User: The target is a bacterial ferrous iron transporter FeoA-like domain-containing protein: MPLTFAKPGHTGVIQRILGKDEARRHLESLGFVVGAAVSVVAERGGNLILQIRDSRVALDRATASRILIS

The starting binder is a nanobody: QLQLVETGGGLVKPGGSLRLSCVVSGFTYSDYLSAWVRQAPGKELEWVSSIESEGGDTYYEDSVKGRFTISTDNAKNTLYLQMSSLKPEDTAVYYCARFTFFGDWVSEEHWGQGTQVTVSS

The predicted pose of the binder on its target:
């Protein structure tokens, strides 16, 4: 499921990160890796506010759509 | 311009089967995700299934696993959803969508018009 279809309060496990470029590597450097848990905290102004490990990260919808969760 | 057109919806009894088709025309980049998404009356959009353009990996929402099969025919530029063991709760408008990824940090969404599936006795 693309992360953009998850509602606030949903927690998923990352199954796949799409793309083969710097965007993928950047997401991985922020902790978005296969097997990691991610929670949707809020949606605000076209951005998703996410909990990944001990950090809160804001992603725009275009970037978040590259992350597939279970 | 990329166009997506769904067909194959209809009225079917519980336990029945349908195959939805989505014909894609226009320019296609090689890196994309194809998806089926549905909306029941008065409900929000619900993701159903996805298939990757490369490798053909498939993903399913839990309530459709084992009943629905997503596939592609690249020679016909067509995405399919084979639906079996249909239930009244599967009643919805079904949309095909394509999420394309251009170079670094660029993504686009393309949507079809939808096709109605009604599961009723």
């Amino acid at each position: 499921m693309p992360l953009t279809f998850a509602k606030p309060g949903h927690t998923g496990v990352i199954q796949r990160i799409l793309g083969k470029d710097e965007a993928r590597r950047h997401l991985e450097s922020l902790g978005f890796v296969v097997g990691a848990a991610v929670s949707v905290v809020a949606e605000r102004g076209g951005n998703l506010i996410l909990q990944i490990r001990d950090s809160r990260v804001a992603l725009d919808r275009a970037t978040a759509s590259r992350i597939l969760i279970s | 311009q990329l166009q997506l057109v769904e067909t194959g919806g209809g009225l079917v009894k519980p336990g029945g089967s349908l195959r939805l088709s989505c014909v894609v025309s226009g320019f296609t980049y090689s890196d994309y995700l194809s998806a089926w998404v549905r909306q029941a009356p008065g409900k929000e959009l619900e993701w159903v299934s996805s298939i990757e353009s490369e490798g053909g990996d498939t993903y399913y929402e839990d309530s459709v696993k084992g009943r629905f099969t997503i596939s592609t025919d690249n020679a016909k530029n067509t995405l399919y959803l084979q639906m079996s063991s249909l239930k009244p709760e599967d009643t919805a408008v079904y949309y095909c969508a394509r999420f394309t990824f251009f170079g670094d940090w660029v993504s686009e969404e393309h949507w079809g018009q939808g096709t109605q599936v009604t599961v009723s006795s």

Where does it sit?

Model: Its framework covers target M1, P2, F5 and K7. CDR1 and CDR2 meet target R16, L18 and L68, while CDR3 reaches helical target residues including E22, A62 and R66. Numbering is sequential along each chain, with no antibody scheme. All structures and binding outcomes here are computed predictions, not measurements.

User: With this design as the parent, what do E54D and Y59N do?

Model: In CDR2, E54 grazes target K20 and Y59 rests on target L68. Predicted binding is greatly reduced, and no reliable pose emerges. Losing the ring over that leucine may be responsible, but the two edits cannot be separated.

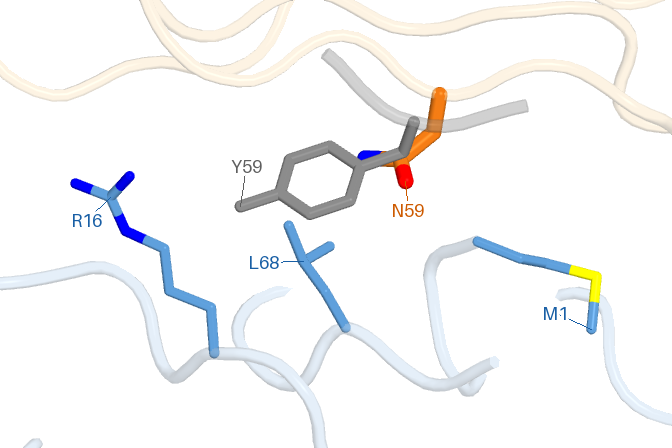
Y59N is shown with the old side chain gray, the new one orange, and target M1, R16 and L68 blue. The close-ups each come from a single predicted structure, whose polar contacts are dashed; a bond that most other predictions lack is treated as absent in the text.

User: What about Y59I alone, at that same contact with target L68?

Model: Predicted binding is again greatly reduced, with no dependable pose. Isoleucine is hydrophobic but shorter and branched, so the site may need tyrosine's reach or flat face.

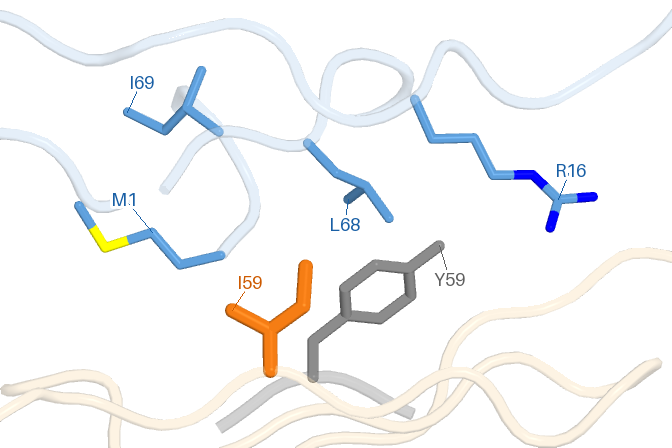
Y59I is shown near target M1, R16, L68 and I69.

User: What happens with E54M, F101T, G103A and D104S together?

Model: E54 skims target K20. In CDR3, F101 lies on target L18 and R66, G103 brushes target D21 and R66, and D104 presses against target E22 despite their shared negative charge. This variant has greatly reduced predicted binding and no trustworthy pose. Any relief of charge repulsion is apparently outweighed, perhaps by losing the ring or glycine's flexibility.

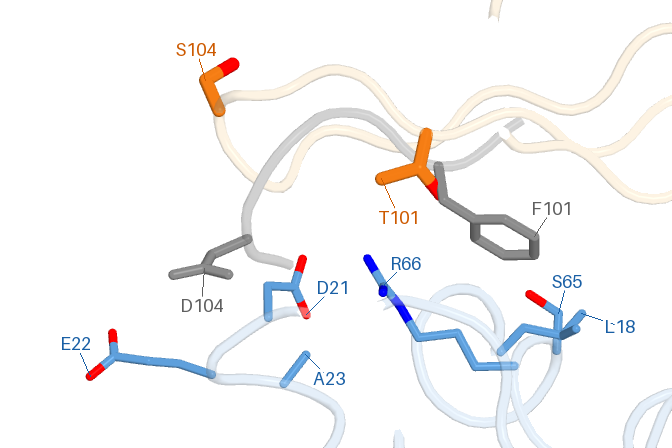
F101T and D104S are laid onto the parent's pose, near target L18, E22 and R66.

User: And F99I, in CDR3?

Model: F99 lies against target F5. The edit improves predicted binding, making this variant the parent. I99 keeps that contact and adds target P2 and S65, while binder G103 gains a backbone hydrogen bond to target R66. Some contacts elsewhere are lost, but the smaller side chain may let the loop settle better.

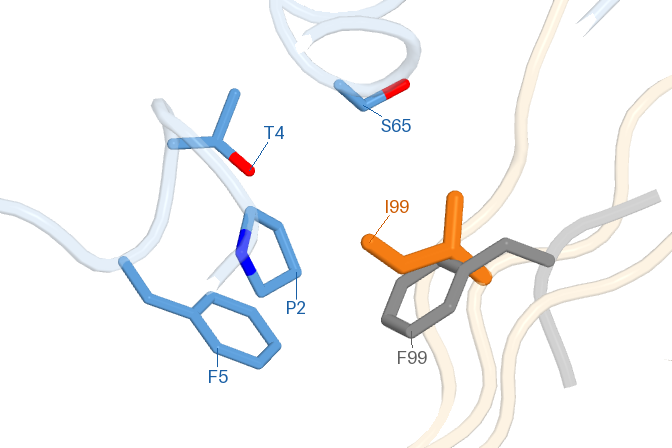
F99I is shown beside target P2, T4, F5 and S65.

User: How does Y59I fare on this parent?

Model: Here Y59 touches target Q15 and L68. Predicted binding is reduced, so tyrosine stays. I59 holds target L68 but loses Q15, and a new salt bridge from binder D57 to target R16 does not make up the difference. Reach again seems to matter.

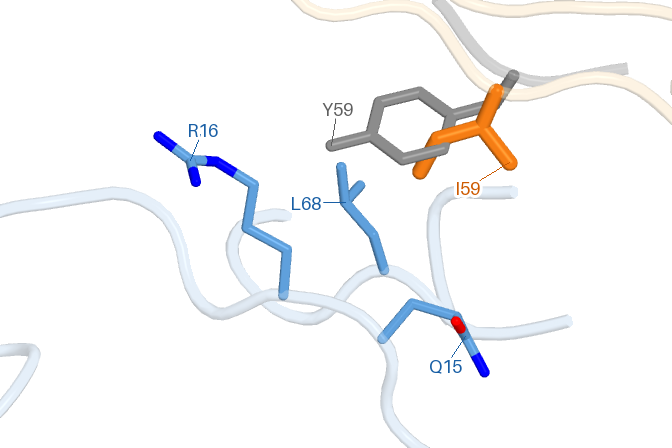
Y59I is shown with target Q15, R16 and L68.

User: What do A97W and F101Y do?

Model: A97 scarcely reaches target F5, while F101 covers target L18, S65 and R66. Predicted binding is improved, and both edits carry forward. W97 sits against target P2, F5 and S65, as binder I99 trades target P2 and F5 for A62. Y101 retains target L18 and R66. The large indole plausibly fills space that alanine leaves empty, though this pair does not isolate either edit.

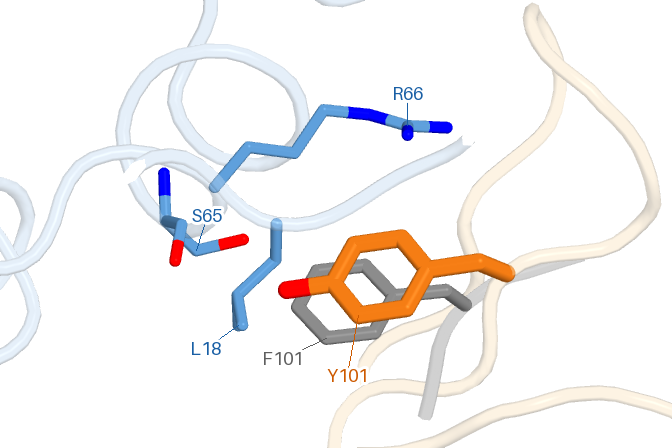
F101Y is shown against target L18, S65 and R66.

User: What if Y101T removes the ring lying on target L18 and R66?

Model: Predicted binding is essentially unchanged, and the parent keeps Y101. T101 only grazes target R66, but binder Y32 now meets both target residues. That neighboring ring may stand in for the missing one.

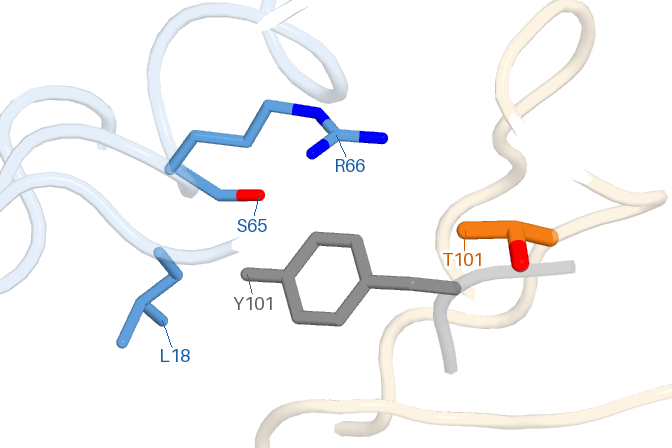
Y101T is shown near target L18, S65 and R66.

User: How about E52K, Y59V, Y101A and D104G?

Model: E52 forms a salt bridge with target R16 and touches L18. Y59 rests on target L68, and Y101 on target L18 and R66. D104 lies against target E22 and A23, with a backbone hydrogen bond to target R66. Together the edits greatly reduce predicted binding. K52 puts a positive charge beside target R16, V59 has no lasting contact, A101 keeps only target L18, and G104 merely brushes the surface. Repulsion and lost packing probably both contribute.

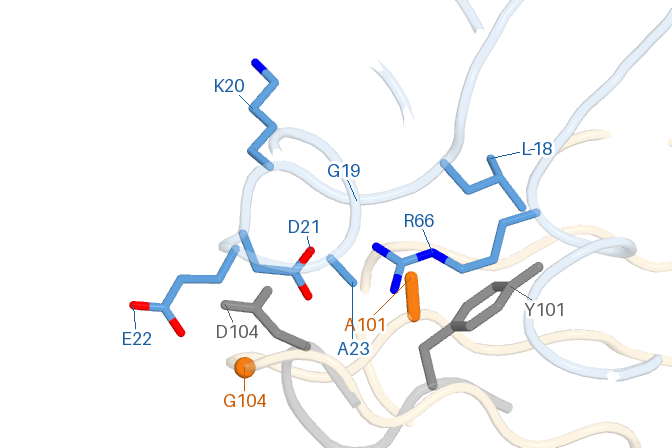
D104G and Y101A are shown with target L18 through A23 and R66.

User: What does L33V do in CDR1?

Model: L33 nestles against target P2 and L18. Predicted binding is greatly reduced. V33 loses target P2 and hardly reaches L18, although binder D57 gains a salt bridge to target R16. Valine is only one carbon smaller, which suggests that this hydrophobic patch needs leucine's length.

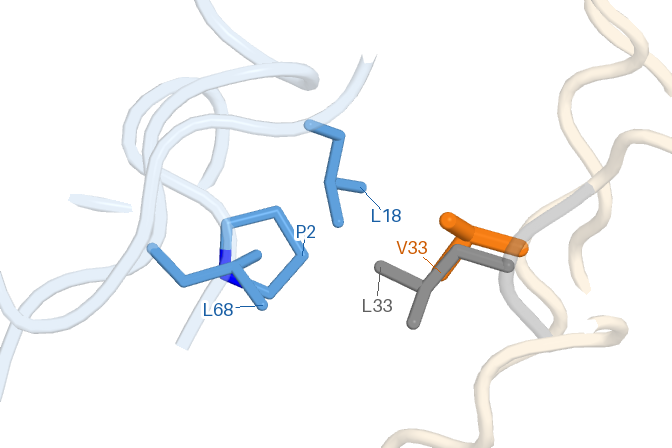
L33V is shown beside target P2, L18 and L68.

User: And V106T, in CDR3?

Model: V106 has only a glancing contact with target R66. Predicted binding is improved, so this variant becomes the parent. T106 makes no persistent target contact, and binder D104 stops leaning on target E22 and A23. A polar side chain may suit an exposed position, but the contacts do not clearly explain the gain.

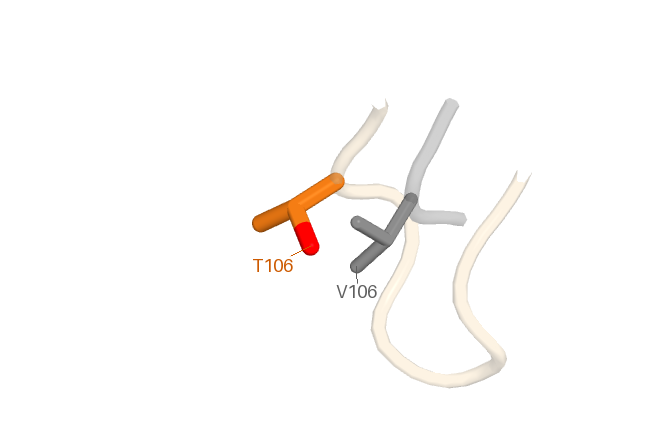
V106T is shown with no target residue close enough to draw.

User: What comes of E52V, G103D, W105T and S107A?

Model: E52 pairs with target R16 and touches L18, while G103 has no stable contact. W105 lies on target A23 and H26, and S107 skims target A62. The combination improves predicted binding, and all four edits enter the parent.

V52 keeps target L18, and binder D57 takes over the salt bridge to target R16. D103 makes a backbone hydrogen bond to target R66, T105 leaves the interface, and A107 still skims target A62. The replacement bridge may make E52's charge dispensable, but no single edit can be credited.

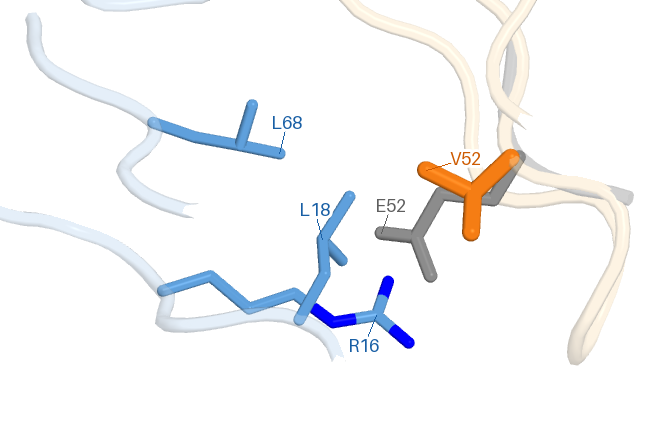
E52V is shown with target R16, L18 and L68.

User: What about the charge reversal E109R?

Model: E109, in CDR3, forms a salt bridge with target R61. Predicted binding is greatly reduced. R109 sets one positive charge against another, and binder L45 loses its backbone hydrogen bond to target K7. Turning attraction into repulsion is the likely cause.

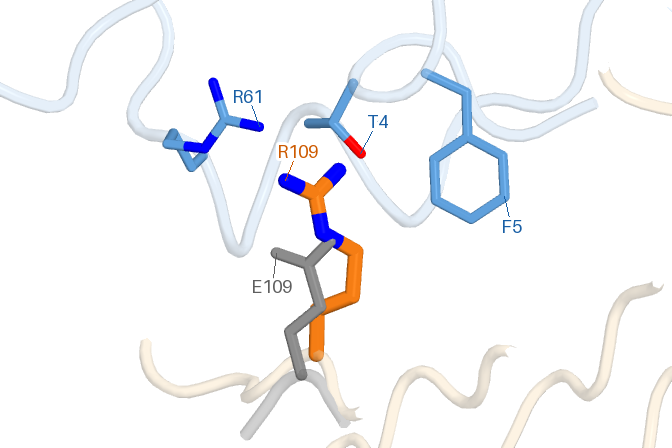
E109R is shown near target T4, F5 and R61, with the parent laid onto the variant's pose.

User: How do Y59H, W97K, I99L and Y101L fare?

Model: Y59 hydrogen-bonds to target R16 and rests on L68. W97 covers target F5, I99 meets target A62 and S65, and Y101 hydrogen-bonds to target S65 while lying along R66. Predicted binding is greatly reduced, with no credible pose. A charged lysine beside target F5 could be costly, though several contacts change at once.

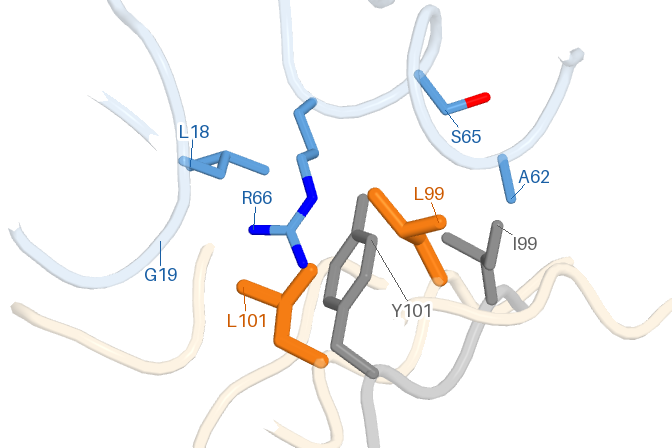
Y101L and I99L are shown near target L18, A62, S65 and R66.

User: What about Y29L, D31P, D57A and W97A?

Model: Y29 and D31, in CDR1, have no lasting target contact. D57 bridges to target R16, and W97 sits on target F5. Predicted binding is reduced, leaving the parent as it is. Both alanines hardly reach those partners. Binder I99 returns to target P2 and F5, perhaps partly compensating for the lost ring, but the salt bridge is gone.

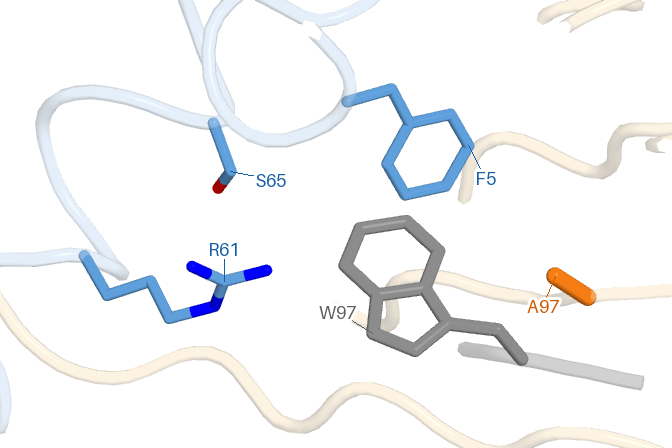
W97A is shown beside target F5, R61 and S65.

User: And Y29L with F102Y?

Model: Neither Y29 nor F102 consistently touches the target. Predicted binding is about unchanged, and neither edit is kept. The new side chains also stay off the interface, which suggests that Y29L is not the main cause of the previous loss.

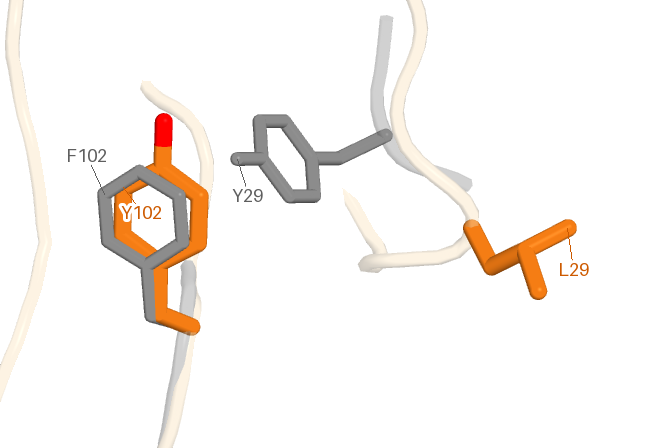
Y29L and F102Y are shown with no target residue near enough to draw.

User: What do S30G, D57N, W97A and Y101W do?

Model: S30 has no regular target contact, D57 pairs with target R16, W97 covers target F5, and Y101 engages target S65 and R66. Predicted binding is reduced. G30 stays off the interface, N57 offers target R16 a hydrogen bond in place of the salt bridge, and A97 only grazes target F5. W101 spreads over target L18, S65 and R66 and keeps the hydrogen bond. Both variants that replace D57 and W97 together lose ground, suggesting that at least one of those residues matters.

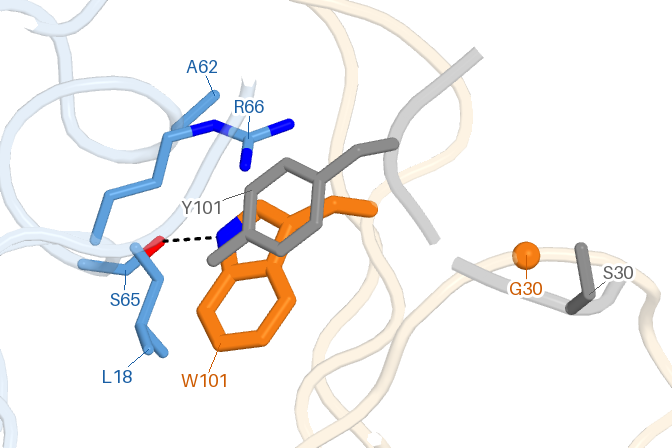
Y101W and S30G are shown with target L18, A62, S65 and R66.

User: Which design is best overall?

Model: It carries E52V, A97W, F99I, F101Y, G103D, W105T, V106T and S107A, and its predicted binding is greatly improved over the start, with a confidently modelled interface.

Its sequence is: QLQLVETGGGLVKPGGSLRLSCVVSGFTYSDYLSAWVRQAPGKELEWVSSIVSEGGDTYYEDSVKGRFTISTDNAKNTLYLQMSSLKPEDTAVYYCWRITYFDDTTAEEHWGQGTQVTVSS

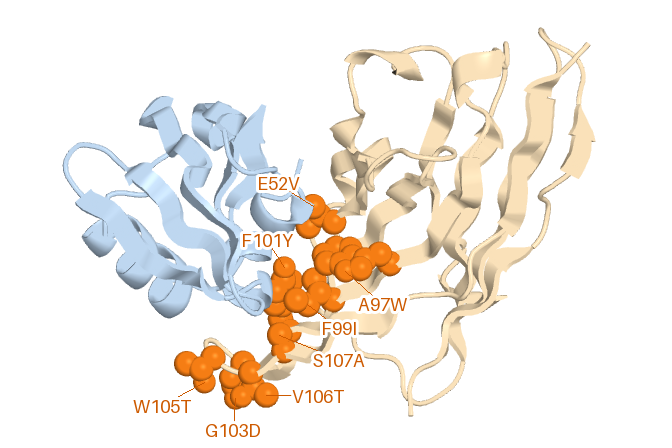
The whole final complex shows the target in pale blue and the binder in pale orange, with side chains that differ from the start as orange spheres.

User: What does this target want from a binder?

Model: The predictions favor a hydrophobic cover over target F5, supplied by binder V37, W47, W97 and W111. They favor leucine's length at 33 for target P2 and L18, tyrosine at 59 for target L68 and R16, and isoleucine over phenylalanine at 99. Acidic side chains suit the target's arginines, with binder E109 facing R61 and binder D57 facing R16. Backbone hydrogen bonds link binder L45 to target K7 and binder D103 to target R66.

Binder position 101 tolerates losing its ring, 29 and 102 accept the edits tried, and 106 prefers threonine to valine. The predictions disfavor shortening L33 or Y59, stripping D57 and W97 together, and placing positive charge beside target R61 or, less certainly, target R16.